Fitting a nanobody to the charged helices of a MoaD/ThiS family protein

A surface crowded with charges is an awkward place to bind, because any side chain that loses its water needs something in return. The target here, a MoaD/ThiS family protein from an Actinomycetes bacterium, posed that problem with one largely acidic helix, one arginine-rich helix and a few small, uncharged residues between them. All structures and binding effects described here are model predictions, and none is an experimental finding.

Target sequence: MRILLFASLREIAGTDALESSAVSVGDLIEELTARLGPEFARILRAGAIVVNGSTAGPDQALSPDDEVGLLPPVSGGAGMRPSPRALFPHDASRKE

Starting nanobody: QVQLVETGGGLVQAGGSLRLSCAASGNISSAYNMGWYRQAPGKQRELVAAIFSRGRTIYADSVQGRFTISRDNAKNAVYLQMNSLTPEDTAVYFCNAGYPDARDPGGYIDYWGQGTQVTVSS

This is the structural model for those sequences.
Amino acid sequence: MRILLFASLREIAGTDALESSAVSVGDLIEELTARLGPEFARILRAGAIVVNGSTAGPDQALSPDDEVGLLPPVSGGAGMRPSPRALFPHDASRKE
Amino acid sequence: QVQLVETGGGLVQAGGSLRLSCAASGNISSAYNMGWYRQAPGKQRELVAAIFSRGRTIYADSVQGRFTISRDNAKNAVYLQMNSLTPEDTAVYFCNAGYPDARDPGGYIDYWGQGTQVTVSS
């Protein structure tokens, strides 16, 4: 199915759409964490996932014909301030 | 603390095969998601393949059907079998292991290896 990206999620991913074969919203989040990184996934979890026009939770099943939209959280103007972990979530894992 | 070490890289002719191995020094749980990433010169790092804690696998479109990710929990290892290699597969390949951080909602803890060079000559 096609996954539409909006606002800051589009900017982080560098694209307005992705293709996925995930069978649930939870599986989609897992896949996007791997593909786009944990910062993307954290912003997504703060926002909303919309399936066929309705907000969906992690247990929502997905099928190939579903229309999926990924919406970041709405802020009152200044934008979201990422935590230090969100900016560099695996800095400690880069042991060199 | 987990450290990951990649092995199996090298120079190979187009059409050839390589098998990458990633060994963990430390306590890797079967609950970890594991993955292989690559970065070619002048390009951003990209996902090649992932194997999730429940066994589901995903692949980049460019490697689907040619590459296979697998894990051996008894050996604390993840593997990438790479067949039908082309020069476009030339990159540094990195191993990643990670899991959601239960203490930080929305957070994720992961670990990266140092990388292993794969060079595919024409």

Residues are numbered sequentially along each chain, without an antibody numbering scheme. Initially, the nanobody's CDR2 loop lay along the acidic helix, where its Arg54 and Arg56 formed salt bridges with target Asp27, and Arg56 also with target Glu31. Framework residues Tyr37 and Leu47 covered target Ala34, while Tyr108 in CDR3 rested on target Thr33 and Pro38. Each mutant was made from the best design so far, called the parent sequence.

D110F, in CDR3, was predicted to improve binding. The aspartate had only grazed target His90, whereas phenylalanine lay against target Thr33, Pro38 and Phe88, a largely nonpolar patch that probably suited a ring better than a charge. The nanobody shifted, gaining a hydrogen bond from its Asn33 to target Glu30 and losing the salt bridge from its Arg56 to target Asp27. This mutant became the parent sequence.

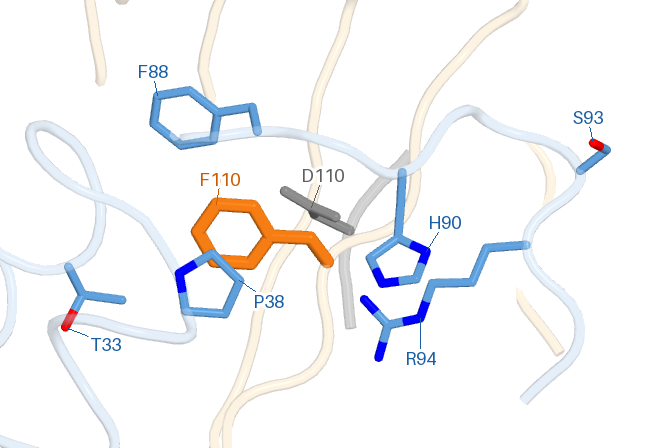
D110F, with the old side chain in gray, the new one in orange, and target residues including Thr33, Pro38 and Phe88 in blue. Here and below, any dashes link polar atoms that lie close in one sampled model; the text follows the consensus of the predictions, so the two can differ.

F52K/P105Y/G106A was a far poorer predicted binder and could not be placed reliably on the target. Binder Phe52 had covered target Glu30 and Ala34, while Pro105 and Gly106 in CDR3 had skimmed the arginine-rich helix. Lost packing or an altered loop shape could have been responsible.

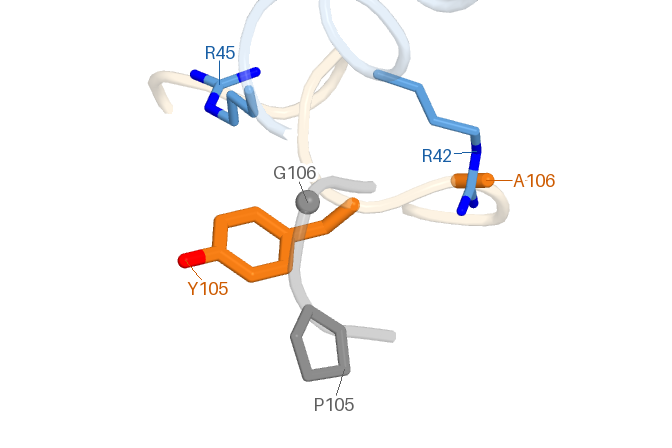
P105Y/G106A overlaid on the parent pose, beside target Arg42 and Arg45.

Y32L/I58L/P100D was predicted to bind much more weakly, with no dependable pose. Of the three binder residues, only Ile58 in CDR2 had held a steady contact, with target Glu31. The combined change left the cause unclear.

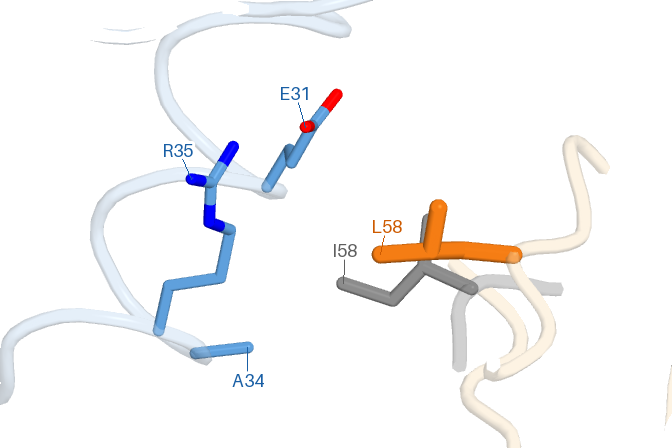
I58L near target Glu31, Ala34 and Arg35.

For I58V/D104S/F110D, predicted binding was far weaker, and no convincing complex emerged. The mutations shortened the side chain over target Glu31, removed CDR3's salt bridge to target Arg42 and returned a charge to the nonpolar patch. Any of these might have contributed.

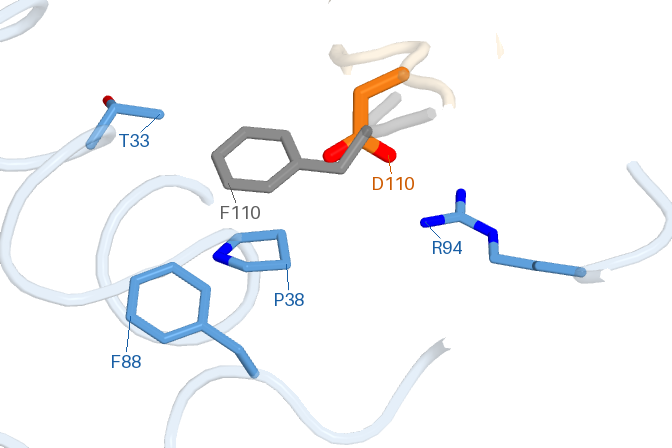
F110D overlaid on the parent pose, with target Thr33, Pro38 and Phe88.

I58V alone was predicted to impair binding, though less severely. Valine still touched target Glu31, but with one carbon fewer it may have covered that side chain's hydrocarbon stem less snugly.

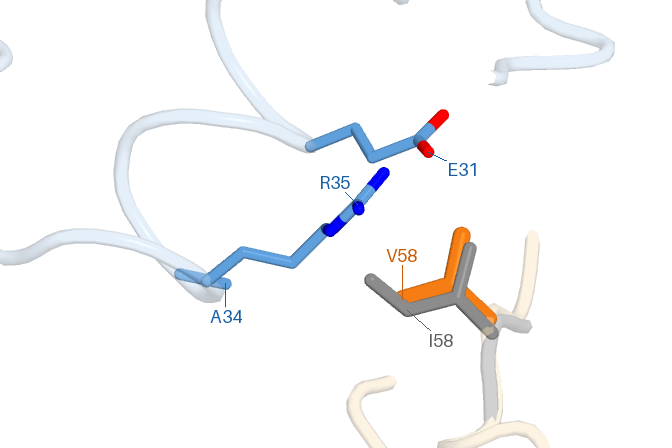
I58V beside target Glu31, Ala34 and Arg35.

F52R was predicted to be strongly deleterious and left the pose uncertain. Arginine might seem a natural partner for target Glu30, but the old ring had also covered target Ala34. Together with the earlier lysine mutant, this suggested that nonpolar packing mattered more here than opposite charge.

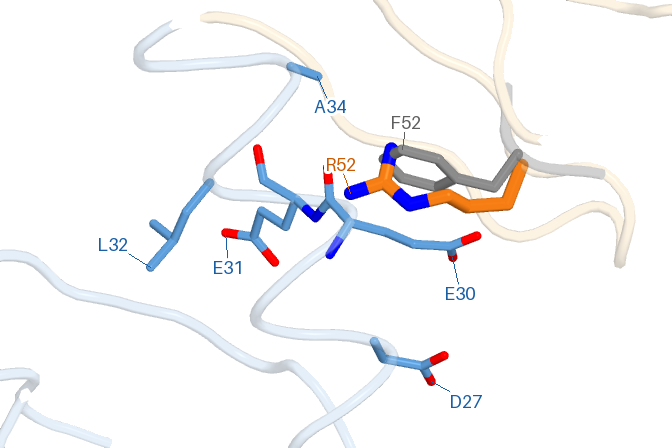
F52R overlaid on the parent pose, among target Asp27, Glu30, Glu31 and Ala34.

G107S/F110E/Y111W was a poorer predicted binder. In CDR3, Glu110 only brushed target Pro38, Trp111 lost the tyrosine's contact with target Glu96, and Ser107 found no steady partner. The pose moved, breaking the salt bridge between binder Asp104 and target Arg42. An acid facing the nonpolar patch was again a plausible contributor.

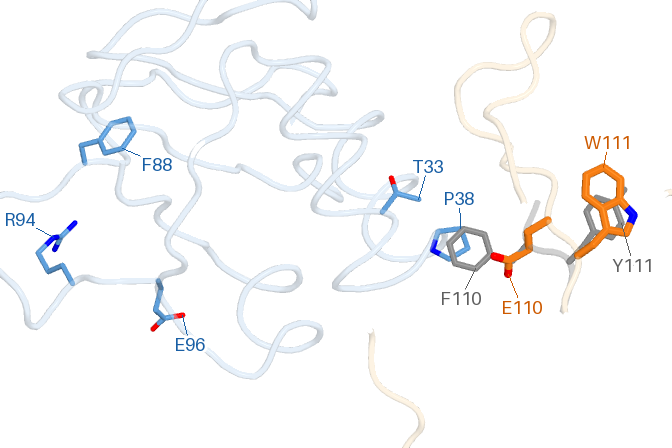
F110E/Y111W with target Thr33, Pro38, Phe88 and Glu96.

With Y32L/G106R, predicted binding was much weaker. Tyr32 in CDR1 had made no steady target contact, and Gly106 in CDR3 only glancing ones. Without a trustworthy new pose, the contacts offered no explanation.

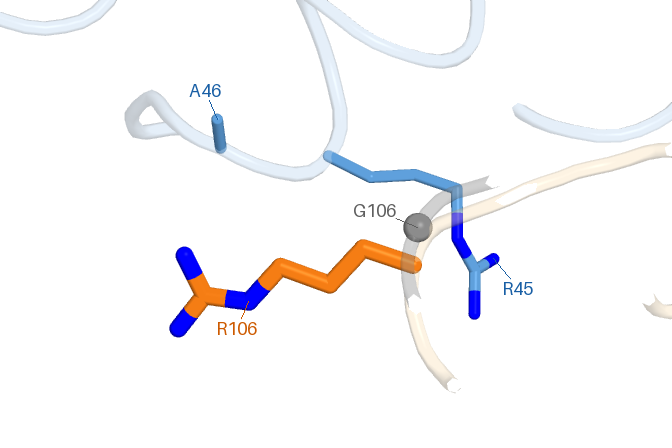
G106R next to target Arg45 and Ala46.

Y32L/I58L was also predicted to impair binding greatly, again without a reliable pose. The earlier triple mutant therefore had not needed P100D to fail, although this pair did not separate the CDR1 change from the one over target Glu31.

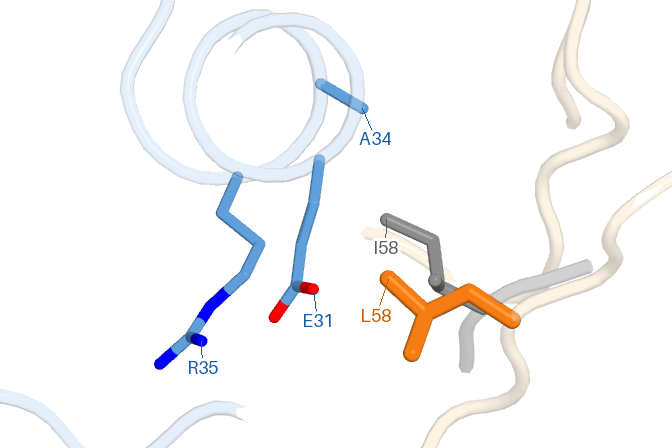
I58L facing target Glu31, Ala34 and Arg35.

G106R/F110M was predicted to bind more tightly and became the parent sequence. Where glycine had hardly reached, binder Arg106 lay along target Arg42, Arg45 and Ala46, perhaps because its long side chain offered enough packing to offset the like charges. Binder Met110 kept nonpolar contact with target Pro38 and Phe88, though the hydrogen bond from binder Asn33 was lost. Neither mutation could be credited alone.

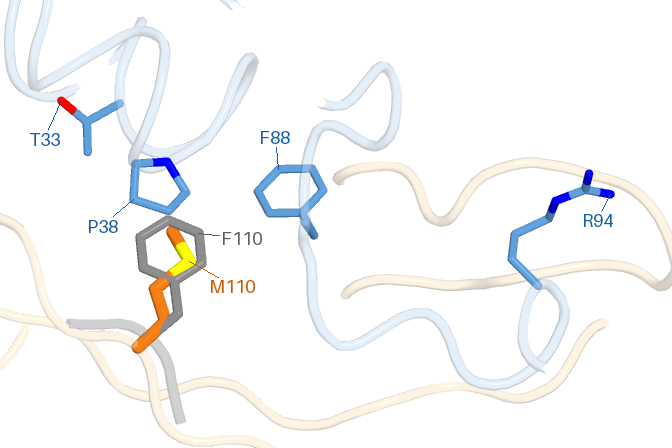
F110M against target Thr33, Pro38 and Phe88.

Y32L/A102P/M110D gave a far poorer predicted binder with no settled pose. Binder Tyr32 and Ala102 had lacked steady target contacts, while the third mutation swapped methionine's packing against target Pro38 and Phe88 for a charge, one possible source of the loss.

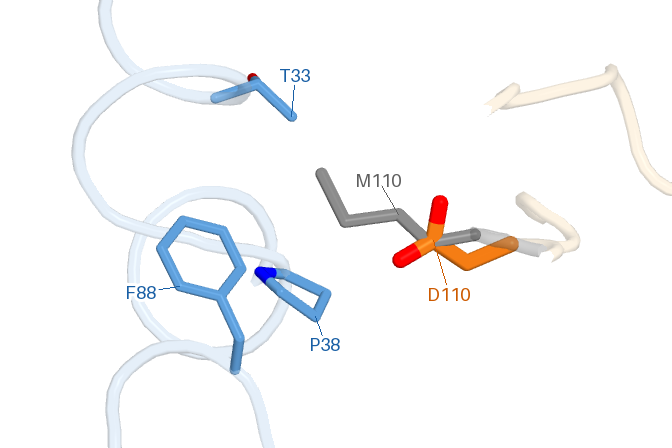
M110D overlaid on the parent pose, near target Thr33, Pro38 and Phe88.

N33R, in CDR1, was predicted to bind far more weakly. Asparagine had lightly touched target Glu30, and the mutant could not be positioned with confidence. Arginine may have been too long for the space, despite the nearby acid.

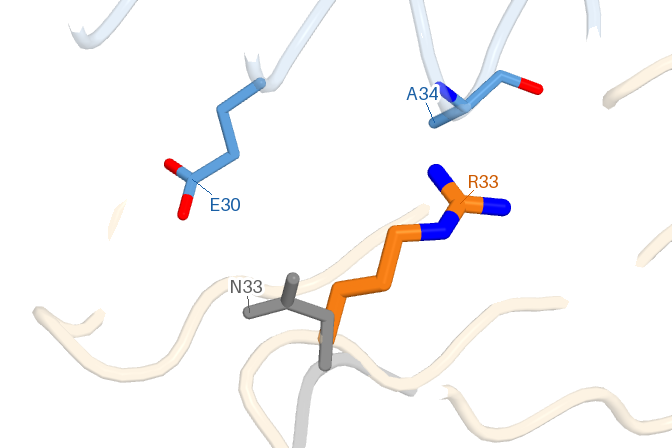
N33R overlaid on the parent pose, beside target Glu30 and Ala34.

Y32L by itself was predicted to be highly deleterious, leaving no credible pose. Contacts did not explain this, since the tyrosine had no steady ones with the target, but it may have supported the shape of the binding loops. This mutation could thus have accounted for the losses in earlier mutants that carried it.

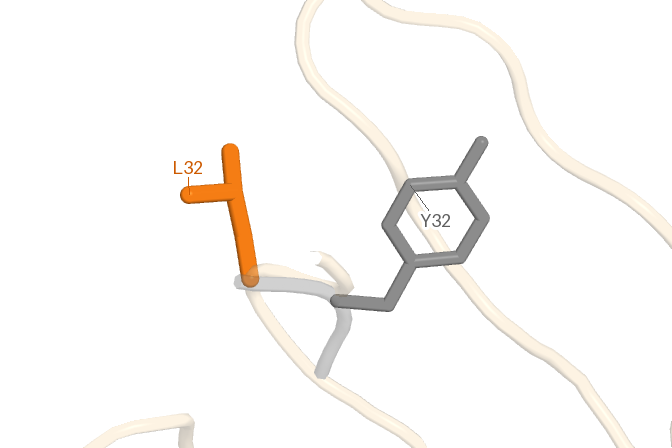
Y32L overlaid on the parent pose, with no target residue close enough to draw.

I58L was predicted to be about neutral and was not kept. Leucine retained the contact with target Glu31 and also reached target Arg35. Set beside valine, it suggested that size mattered more here than the branching pattern.

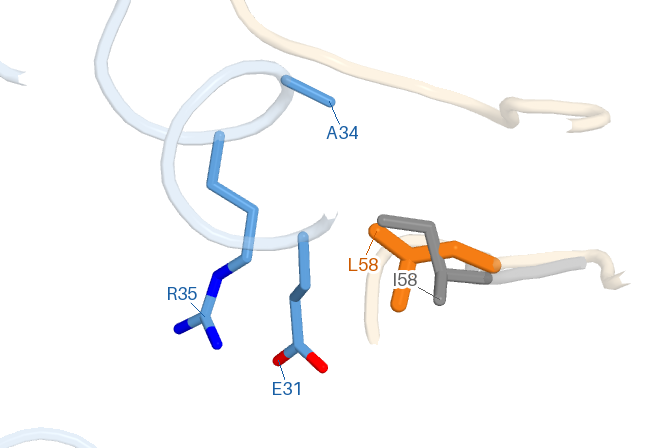
I58L alongside target Glu31, Ala34 and Arg35.

For Y32L/P100D/Y108V, predicted binding was much weaker. In a shifted pose, binder Asp100 hydrogen-bonded to target Thr33, and binder Val108 met target Pro38 and Ala41, where the tyrosine had met Thr33. The salt bridge to target Arg42 disappeared. The new contacts apparently could not make up for that loss and for Y32L.

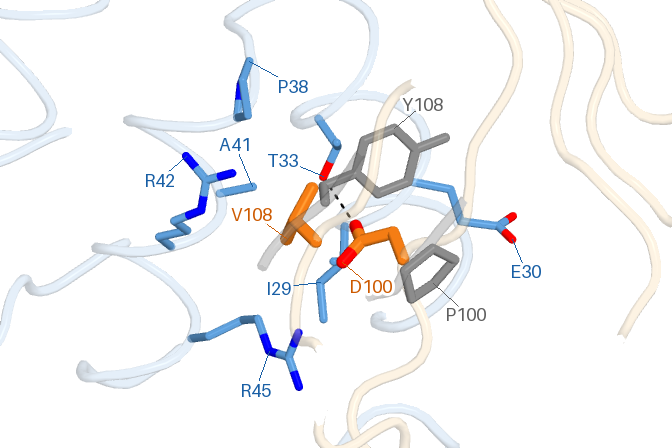
P100D/Y108V with target Thr33, Pro38, Ala41 and Arg42.

I58S/R106Q/Y108G was predicted to impair binding severely and gave no clear pose. All three binder side chains became smaller, probably sacrificing packing against target Glu31, the arginine-rich helix and Thr33, respectively.

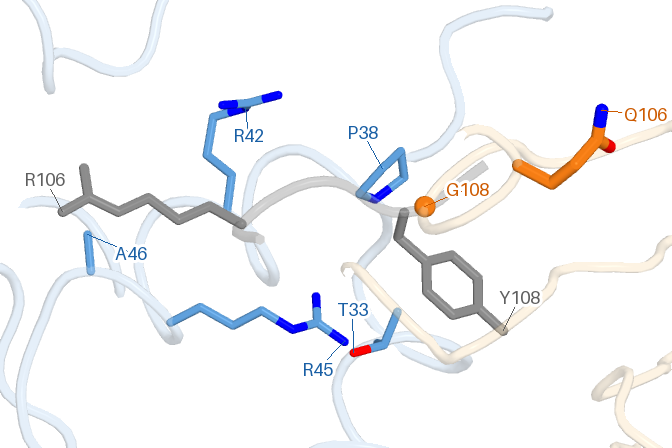
R106Q/Y108G overlaid on the parent pose, with target Thr33, Pro38, Arg42 and Arg45.

N33H/F52L/Y108V was a better predicted binder and was kept. Binder His33 settled on target Ala34, which Phe52 had covered, while binder Leu52 lay against target Glu30 and Glu31 and binder Val108 stayed on target Thr33. The nanobody shifted, bringing its Tyr32 against target Glu30 and Arg45 and its Ser53 backbone into a hydrogen bond with Glu30, while framework packing on target Phe88 was lost. The smaller side chains at 52 and 108 may have let the loops sit closer, though the individual contributions were not separated.

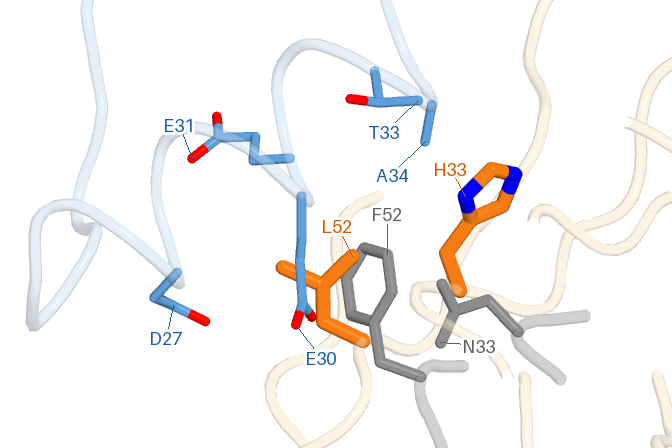
N33H/F52L among target Glu30, Glu31, Thr33 and Ala34.

This last mutant was the best overall and a far better predicted binder than the start, carrying N33H/F52L/G106R/Y108V/D110M.

Final sequence: QVQLVETGGGLVQAGGSLRLSCAASGNISSAYHMGWYRQAPGKQRELVAAILSRGRTIYADSVQGRFTISRDNAKNAVYLQMNSLTPEDTAVYFCNAGYPDARDPRGVIMYWGQGTQVTVSS

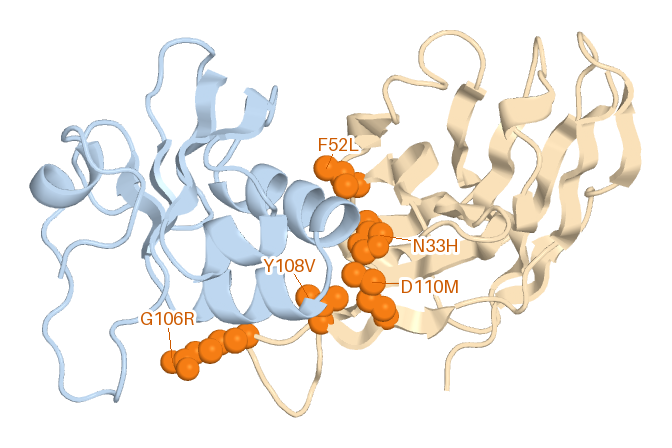
The final complex, with the target in pale blue, the binder in pale orange and side chains that differ from the start as orange spheres.

On this target, the predictions favored uncharged packing in the middle of the site and charges toward its edges. The middle took methionine or phenylalanine at binder position 110 over target Pro38, isoleucine or leucine at 58 over target Glu31, and the binder combination of His33, Leu52 and Val108 along the acidic helix. Binder Tyr37 and Ser53 added hydrogen bonds to target Ala34 and Glu30. At the edges, binder Arg56 paired with target Asp27 and Glu31, binder Asp104 paired with target Arg42, and binder Arg106 lay along target Arg45 and Ala46.

The predictions also favored keeping binder Tyr32, even in poses where it had no steady target contact. They argued against leucine there, an acid at 110, a shorter side chain at 58, and arginine at 33 or 52, however inviting the target's nearby acids looked.